The target is endoribonuclease MazF1 from Rugosimonospora.

Target sequence: MVTGAARRGDAGGGPRSAEVRPISGRRSPHPRRGQVYWLDVPGVGRRPWLIVSADEINRTAELDHVVAVRVSTADRRRHLPTVVALGPGEPLSGSVLAGTVMQVRRDRFVELAGTLSPDVMSSVDIALRETLGLR

Starting nanobody, numbered sequentially along the chain: QVQLVESGGRLVQTGGSLRLSCAASGDTFSLFLVGWFRQAPGKEREFVAAIFWSDDSTYYADSVAGRFTISRDNAKNTVALQMNSLKPEDTAIYYCAAVLLGSSDLRYLYWGQGTQVTVSS

Computed backbone of the complex, before any changes:
């Protein structure tokens, strides 16, 4: 078991995050492609993750996992073809790191942070093709 | 498969400094998150610090924030933990652990053997 809370280590005036409580109780719809969810990363704490698996997969009850990529709130590496910057109209600031592909169990997602715009998701599609070597 | 080997643990006086190193070998291109954990006798293992491979962002437990610094050297595939202003409460076995890209549920599945740090009064 991992104990202890983590803080952001960079000195750039990172915000003190208010502790976000998991939404308890009621049944939720399945995660959808383009949604960003808060997820507890062991030791590190709650970080945002973008759902990138197809909605056919996301709604398939027999599949316990969906595929997600990290959203970084640090503003680094914007020049890489696998990184998509988030503009002011998006629910979060930072960048989508399309190279950080993970399988995540549906029940690990704590709270919806928001849904990325179709324009950003078009850029994410390109970044995922770069990540996976697809033409 | 990733292998992790810690080094640098030793006896040090209160207020002193110490630098631990974690050398990673094997499939190091798949590294996603590397962390340091510690376990004192009779206590549960606790998180100390972590660094994301993707953007070098770092995170610290409240008990060490401001005193410890995690960093990495990509050329050598090593992660370091610089520990300053050491206290007797920092006495523990320190473990390096890794999460790989493509893994399930962000689990630390790879662990080193540990290195002993003892902070004397």
């Amino acid at each position: 078991m991992v104990t202890g809370a983590a803080r952001r280590g960079d000195a750039g005036g990172g915000p003190r995050s208010a502790e976000v409580r998991p939404i308890s109780g009621r049944r939720s719809p399945h995660p959808r492609r383009g949604q960003v969810y808060w997820l507890d990363v062991p030791g590190v704490g709650r970080r945002p993750w973008l759902i990138v698996s197809a909605d056919e997969i996301n709604r398939t009850a027999e599949l316990d996992h969906v595929v997600a990529v990290r959203v970084s709130t640090a503003d680094r590496r914007r020049h890489l073809p696998t990184v998509v910057a988030l503009g002011p109209g998006e629910p979060l600031s930072g960048s989508v790191l399309a190279g950080t592909v993970m399988q995540v169990r549906r029940d690990r997602f704590v709270e919806l942070a928001g849904t990325l715009s179709p324009d950003v998701m078009s850029s994410v599609d390109i970044a995922l093709r770069e990540t996976l070597g697809l033409r | 498969q990733v292998q992790l080997v810690e080094s640098g643990g030793r006896l040090v006086q209160t207020g002193g400094s110490l630098r631990l190193s974690c050398a990673a070998s094997g499939d190091t291109f798949s590294l996603f998150l590397v962390g340091w954990f510690r376990q004192a006798p009779g206590k549960e293992r606790e998180f100390v610090a972590a660094i994301f491979w993707s953007d070098d962002s770092t995170y610290y437990a409240d008990s060490v924030a401001g005193r410890f610094t995690i960093s990495r050297d990509n050329a050598k595939n090593t992660v370091a933990l610089q520990m300053n202003s050491l206290k007797p409460e920092d006495t523990a076995i320190y473990y390096c652990a890794a999460v790989l890209l493509g893994s399930s549920d962000l689990r630390y599945l790879y662990w080193g053997q540990g290195t002993q740090v003892t902070v004397s009064s």

All structures and binding outcomes here are computed, and none has been tested by experiment.

## Variant 1: S54D

After S54D, the predicted affinity for the target is higher. In CDR2, Ser54 hydrogen-bonds to target Arg70 and, through a backbone contact, to Arg77. Asp54 loses the Arg77 bond but forms a salt bridge with Arg70 and rests against Leu97 and Thr100. The charge pairing probably outweighs the framework contacts lost at binder Glu46 and Asp62. This variant becomes the baseline.

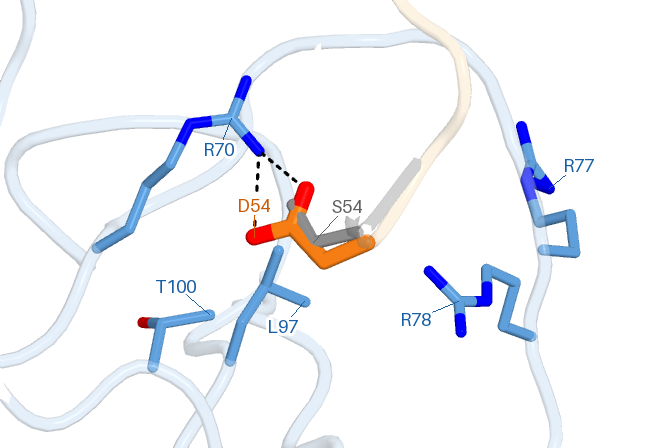
S54D near target Arg70, Arg77, Leu97 and Thr100, with the old side chain gray, the new one orange and target residues blue. Throughout, dashed lines are the polar contacts of just the one model drawn; the text goes by what most predictions agree on, which may be fewer bonds.

## Variant 2: S104T

Consider S104T, which tends to leave predicted binding about the same. This CDR3 position trades a hydrogen bond with target His65 for packing against it, apparently an even exchange, while binder Leu106 loses contact with target Leu39. The baseline stays.

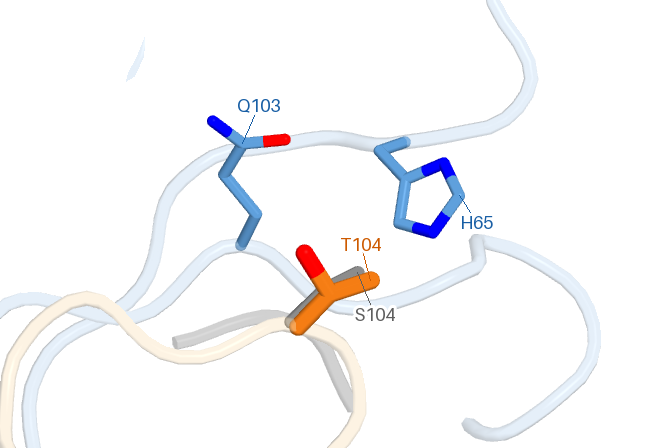
S104T beside target His65 and Gln103.

## Variant 3: L33E

On this prediction, L33E would make binding much weaker. Leu33 in CDR1 lies against target Val44, whereas the mutant yields no reliable complex. A carboxylate plausibly suits this nonpolar spot poorly, and the mutation is dropped.

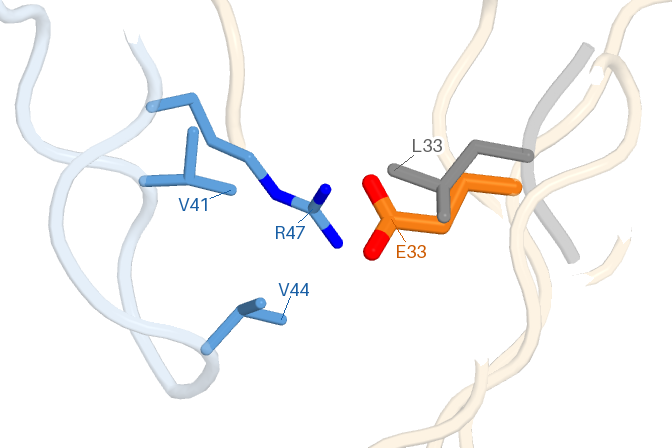
L33E with target Val41, Val44 and Arg47.

## Variant 4: Y59D

After Y59D, the modelled affinity is much lower. Tyr59 in CDR2 covers target Arg8, Val44 and Arg47. Asp59 forms a salt bridge with Arg47 but gives up that packing, and the binder shifts, separating its Phe32 from target Thr100 and Met102. Charge pairing seems a poor substitute for the ring's broad surface, so Tyr59 stays.

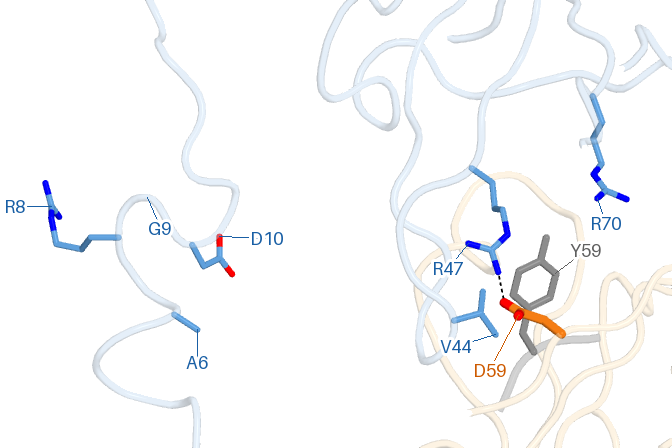
Y59D among target Arg8, Val44 and Arg47.

## Variant 5: D54S/G102T/S103N/L106G

Consider D54S/G102T/S103N/L106G, which tends to worsen predicted binding greatly. Reverting to Ser54 removes the salt bridge to target Arg70. In CDR3, Thr102 loses the glycine's backbone hydrogen bond to target Val101, and Asn103 has no stable contact. Gly106 cannot reproduce the leucine's packing against target Leu39, Trp49 and Met102. The effect cannot be assigned to one mutation, and the set is discarded.

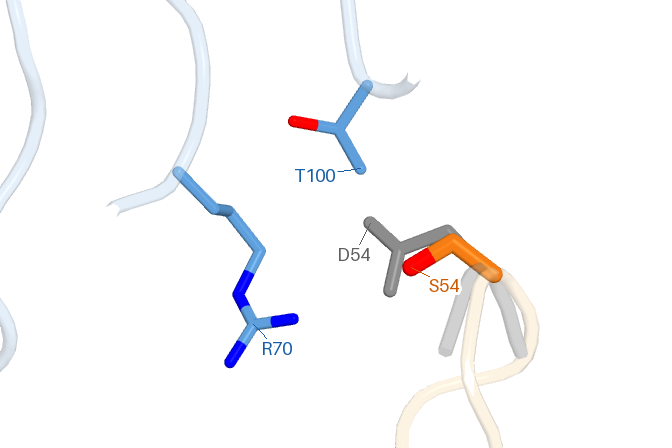
D54S near target Arg70 and Thr100, with the old binder superimposed on the new pose.

## Variant 6: Y59L

On this prediction, Y59L would make binding weaker. Leu59 keeps the tyrosine's contacts with target Arg8, Val44 and Arg47 and adds Arg7, but binder Phe32 again leaves target Thr100 and Met102. The penalty is smaller than with aspartate, suggesting that nonpolar bulk only partly replaces the aromatic ring. The baseline is unchanged.

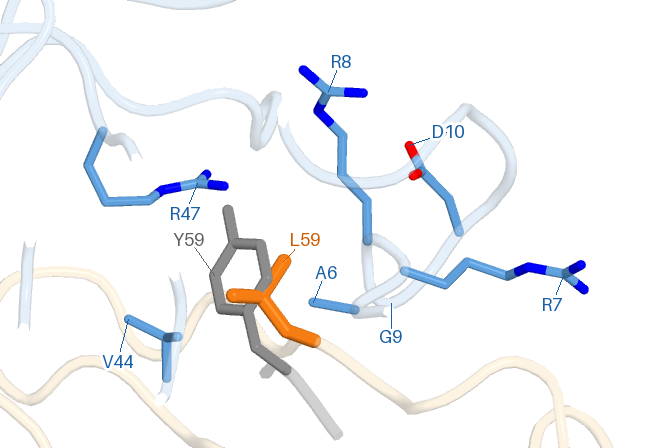
Y59L with target Arg7, Arg8, Val44 and Arg47.

## Variant 7: D55Y/V99F/L101I/L106R

After D55Y/V99F/L101I/L106R, the computed affinity is much lower, and no dependable pose emerges. In the baseline, Asp55 of CDR2 pairs with target Arg70 and hydrogen-bonds to Ser72. In CDR3, Val99 grazes target Met102, Leu101 meets Thr100, and Leu106 occupies a hydrophobic patch. Removing the acid and placing a charge at that patch are both plausible causes, though neither is isolated. None is kept.

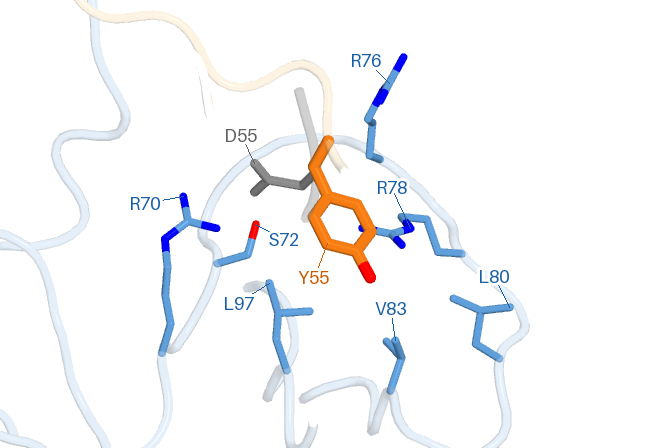
D55Y near target Arg70, Ser72 and Arg76, with the variant overlaid on the baseline pose.

## Variant 8: D54I/Y59S/S103A/S104Y

Consider D54I/Y59S/S103A/S104Y, which tends to weaken modelled binding greatly. Ile54 cannot form the salt bridge to target Arg70, and Ser59 retains only Val44 of the tyrosine's partners. Ala103 remains marginal, while Tyr104 replaces the hydrogen bond to target His65 with packing on His65 and Arg105. Binder Asp105 gains a salt bridge to target Arg108, but the CDR2 losses probably dominate. The baseline stands.

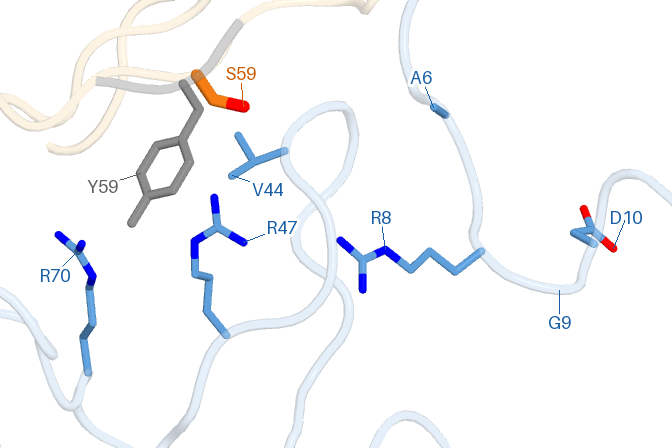
Y59S among target Arg8, Val44 and Arg47.

## Variant 9: L33W/D54W/D55V/S104Q

On this prediction, L33W/D54W/D55V/S104Q would make binding far weaker. The mutations remove both aspartates that pair with target Arg70, enlarge the side chain facing Val44 and replace the serine bonded to His65. No credible complex results, so the cause is uncertain, although the lost acids are likely contributors. The set is rejected.

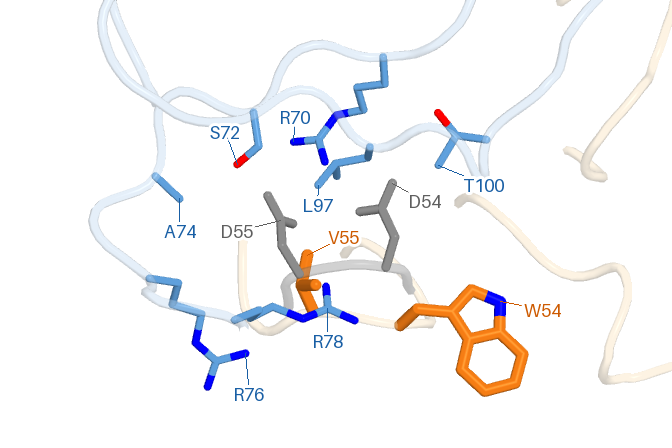
D54W/D55V near target Arg70, Ser72 and Leu97, with the variant overlaid on the baseline pose.

## Variant 10: S103N

After S103N alone, the expected affinity is higher. Ser103 only brushes target Met102 and Gln103, and Asn103 has no persistent contact. Elsewhere, binder Asp55, Asp56 and Tyr59 gain contacts with target Leu97, Arg76 and Arg7, respectively, while some packing on Thr100 is lost. The contacts do not clearly explain the gain. S103N joins S54D in the baseline.

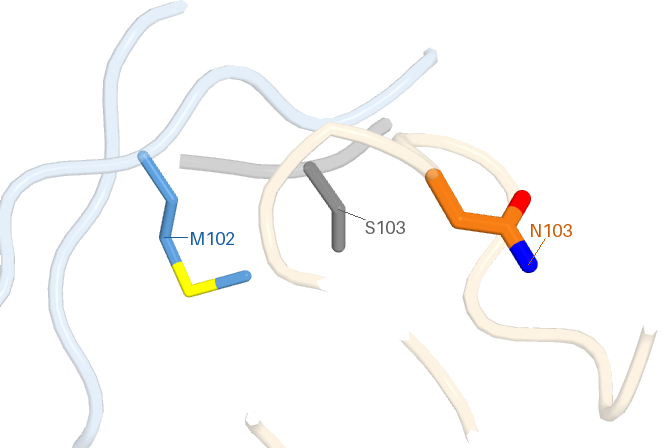
S103N beside target Met102.

## Variant 11: L31I

Consider L31I, which tends to leave computed binding essentially unchanged. Neither side chain at this CDR1 position holds a contact with the target. Binder Phe32 regains target Thr100 and binder Leu33 loses target Val44, among other changes with no evident net effect. The mutation is not adopted.

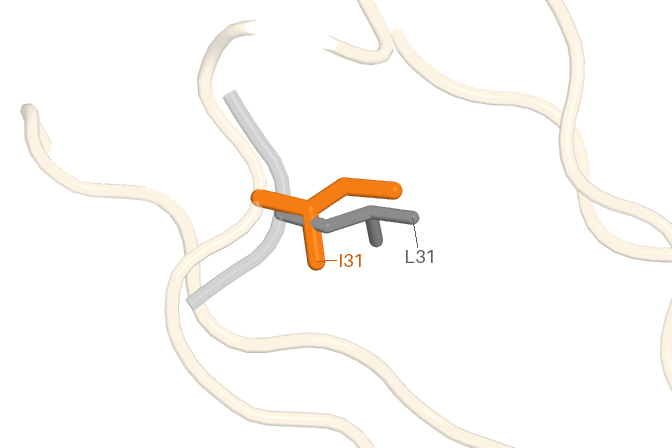
L31I, with no target residue close enough to be drawn.

## Variant 12: F32Y/S57N/S104P/L106V

On this prediction, F32Y/S57N/S104P/L106V would make binding much weaker. Tyr32 keeps the phenylalanine's contacts with target Trp49, Arg70 and Met102, while position 57 moves its hydrogen bond from Arg70 to Ser72. Pro104 preserves the backbone bond to target Arg105, and Val106 still meets Trp49 while adding Leu39 and Val104. The pose shifts, and binder Phe37 and Phe47 lose contacts near the target's N-terminus. The local contacts do not account for so large a decline, and the baseline is retained.

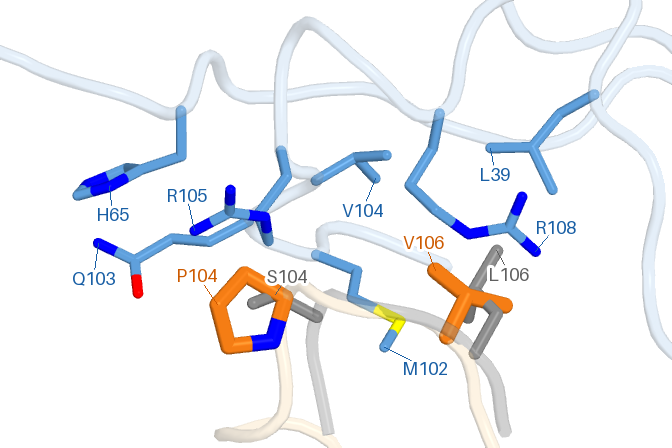
S104P/L106V near target Leu39, His65, Val104 and Arg105.

## Variant 13: R107S

After R107S, the predicted affinity is about the same. Arg107 in CDR3 sits near target Arg108, and Ser107 removes this like-charge pairing without making a contact of its own. Any relief may be small, or offset by the framework contacts that are lost. Arg107 stays.

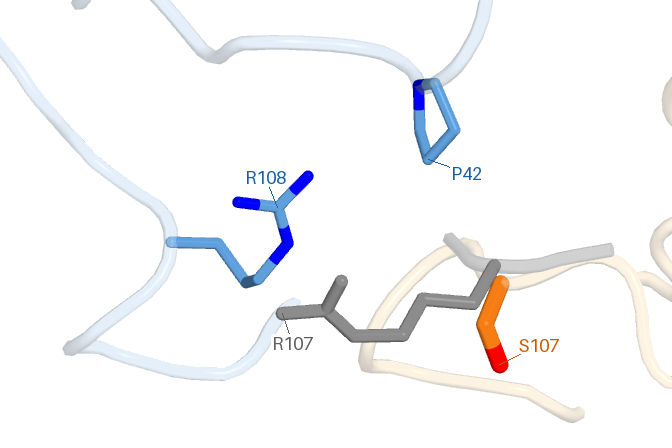
R107S near target Pro42 and Arg108.

## Variant 14: S57R/Y59E/D105G/Y108H

Consider S57R/Y59E/D105G/Y108H, which tends to worsen predicted binding severely and gives no trustworthy pose. An arginine replaces the serine bonded to target Arg70, risking repulsion, and Tyr59 loses its ring. The other mutations alter Asp105, which has a backbone bond to target Arg108, and Tyr108, which packs against and hydrogen-bonds to target Pro42. Their separate effects are unknown, and none is carried forward.

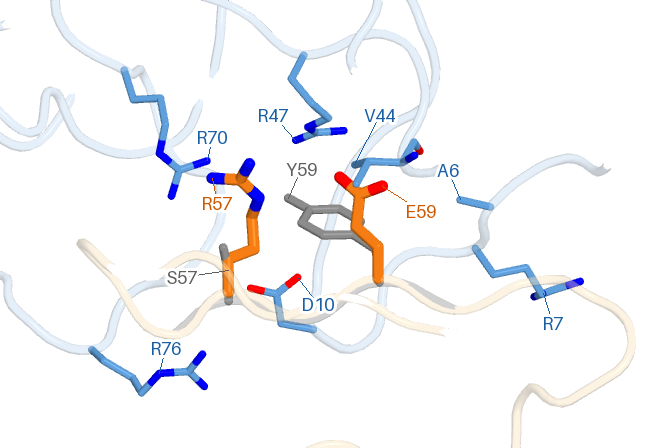
S57R/Y59E near target Val44, Arg47 and Arg70, with the variant overlaid on the baseline pose.

## Variant 15: L31I/F32L/V99I/S104T

On this prediction, L31I/F32L/V99I/S104T would make binding stronger. Ile31 stays clear of the target, Leu32 keeps target Met102 but releases Trp49 and Arg70, and Ile99 comes just within reach of Val41. Thr104 retains the serine's contacts with target Gln103, Val104 and Arg105, and adds packing and a hydrogen bond at His65. Binder Asp54 gains a hydrogen bond to target Thr100, while Ser57 loses its bond to Arg70. L31I and S104T were each neutral alone, so the gain may stem from the other mutations or from the combination. All four are kept.

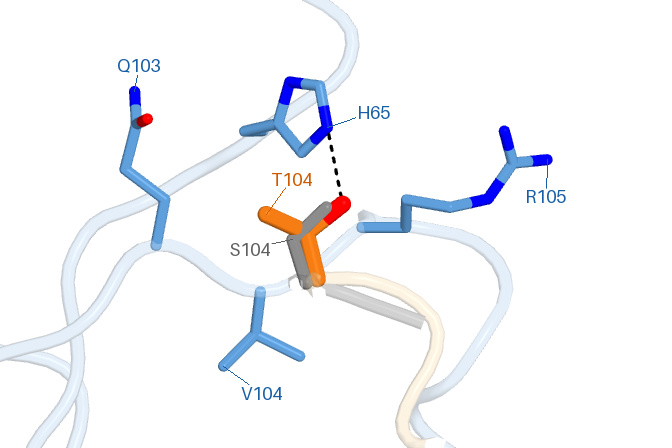
S104T with target His65, Gln103, Val104 and Arg105.

## Final design and target preferences

Variant 15 is the best overall. It carries L31I/F32L/S54D/V99I/S103N/S104T and is predicted to bind far better than the starting nanobody, with a confidently modelled interface.

Final sequence: QVQLVESGGRLVQTGGSLRLSCAASGDTFSILLVGWFRQAPGKEREFVAAIFWDDDSTYYADSVAGRFTISRDNAKNTVALQMNSLKPEDTAIYYCAAILLGNTDLRYLYWGQGTQVTVSS

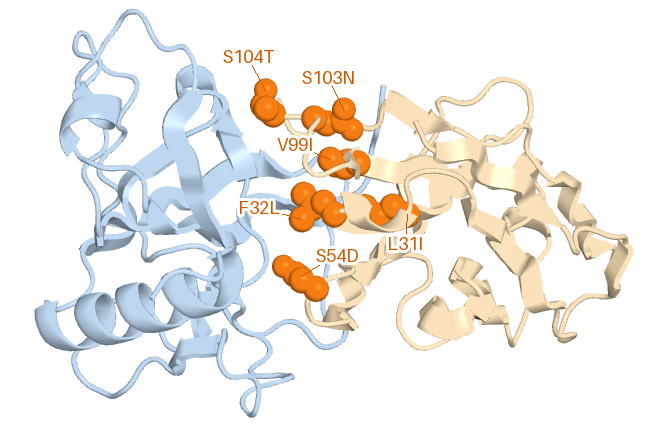
The final complex, with the target pale blue, the binder pale orange and side chains that differ from the start as orange spheres.

The predictions favor aspartates at binder positions 54 and 55 around target Arg70, and tyrosine at 59 across target Val44 and Arg47. The best design presents leucines at 32 and 101 to target Met102, and at 106 to Leu39 and Trp49. A small hydroxyl side chain at 104 suits target His65, while binder Asp105 and Tyr108 engage target Arg108 and Pro42. Asparagine is favored over serine at 103, for unclear reasons.

The models argue against an acid at binder position 33 and against aspartate or leucine at 59, even where the substitute adds a salt bridge or a new contact. Removing the CDR2 aspartates or replacing Leu106 also appears unfavorable, although that evidence comes mainly from combined mutations.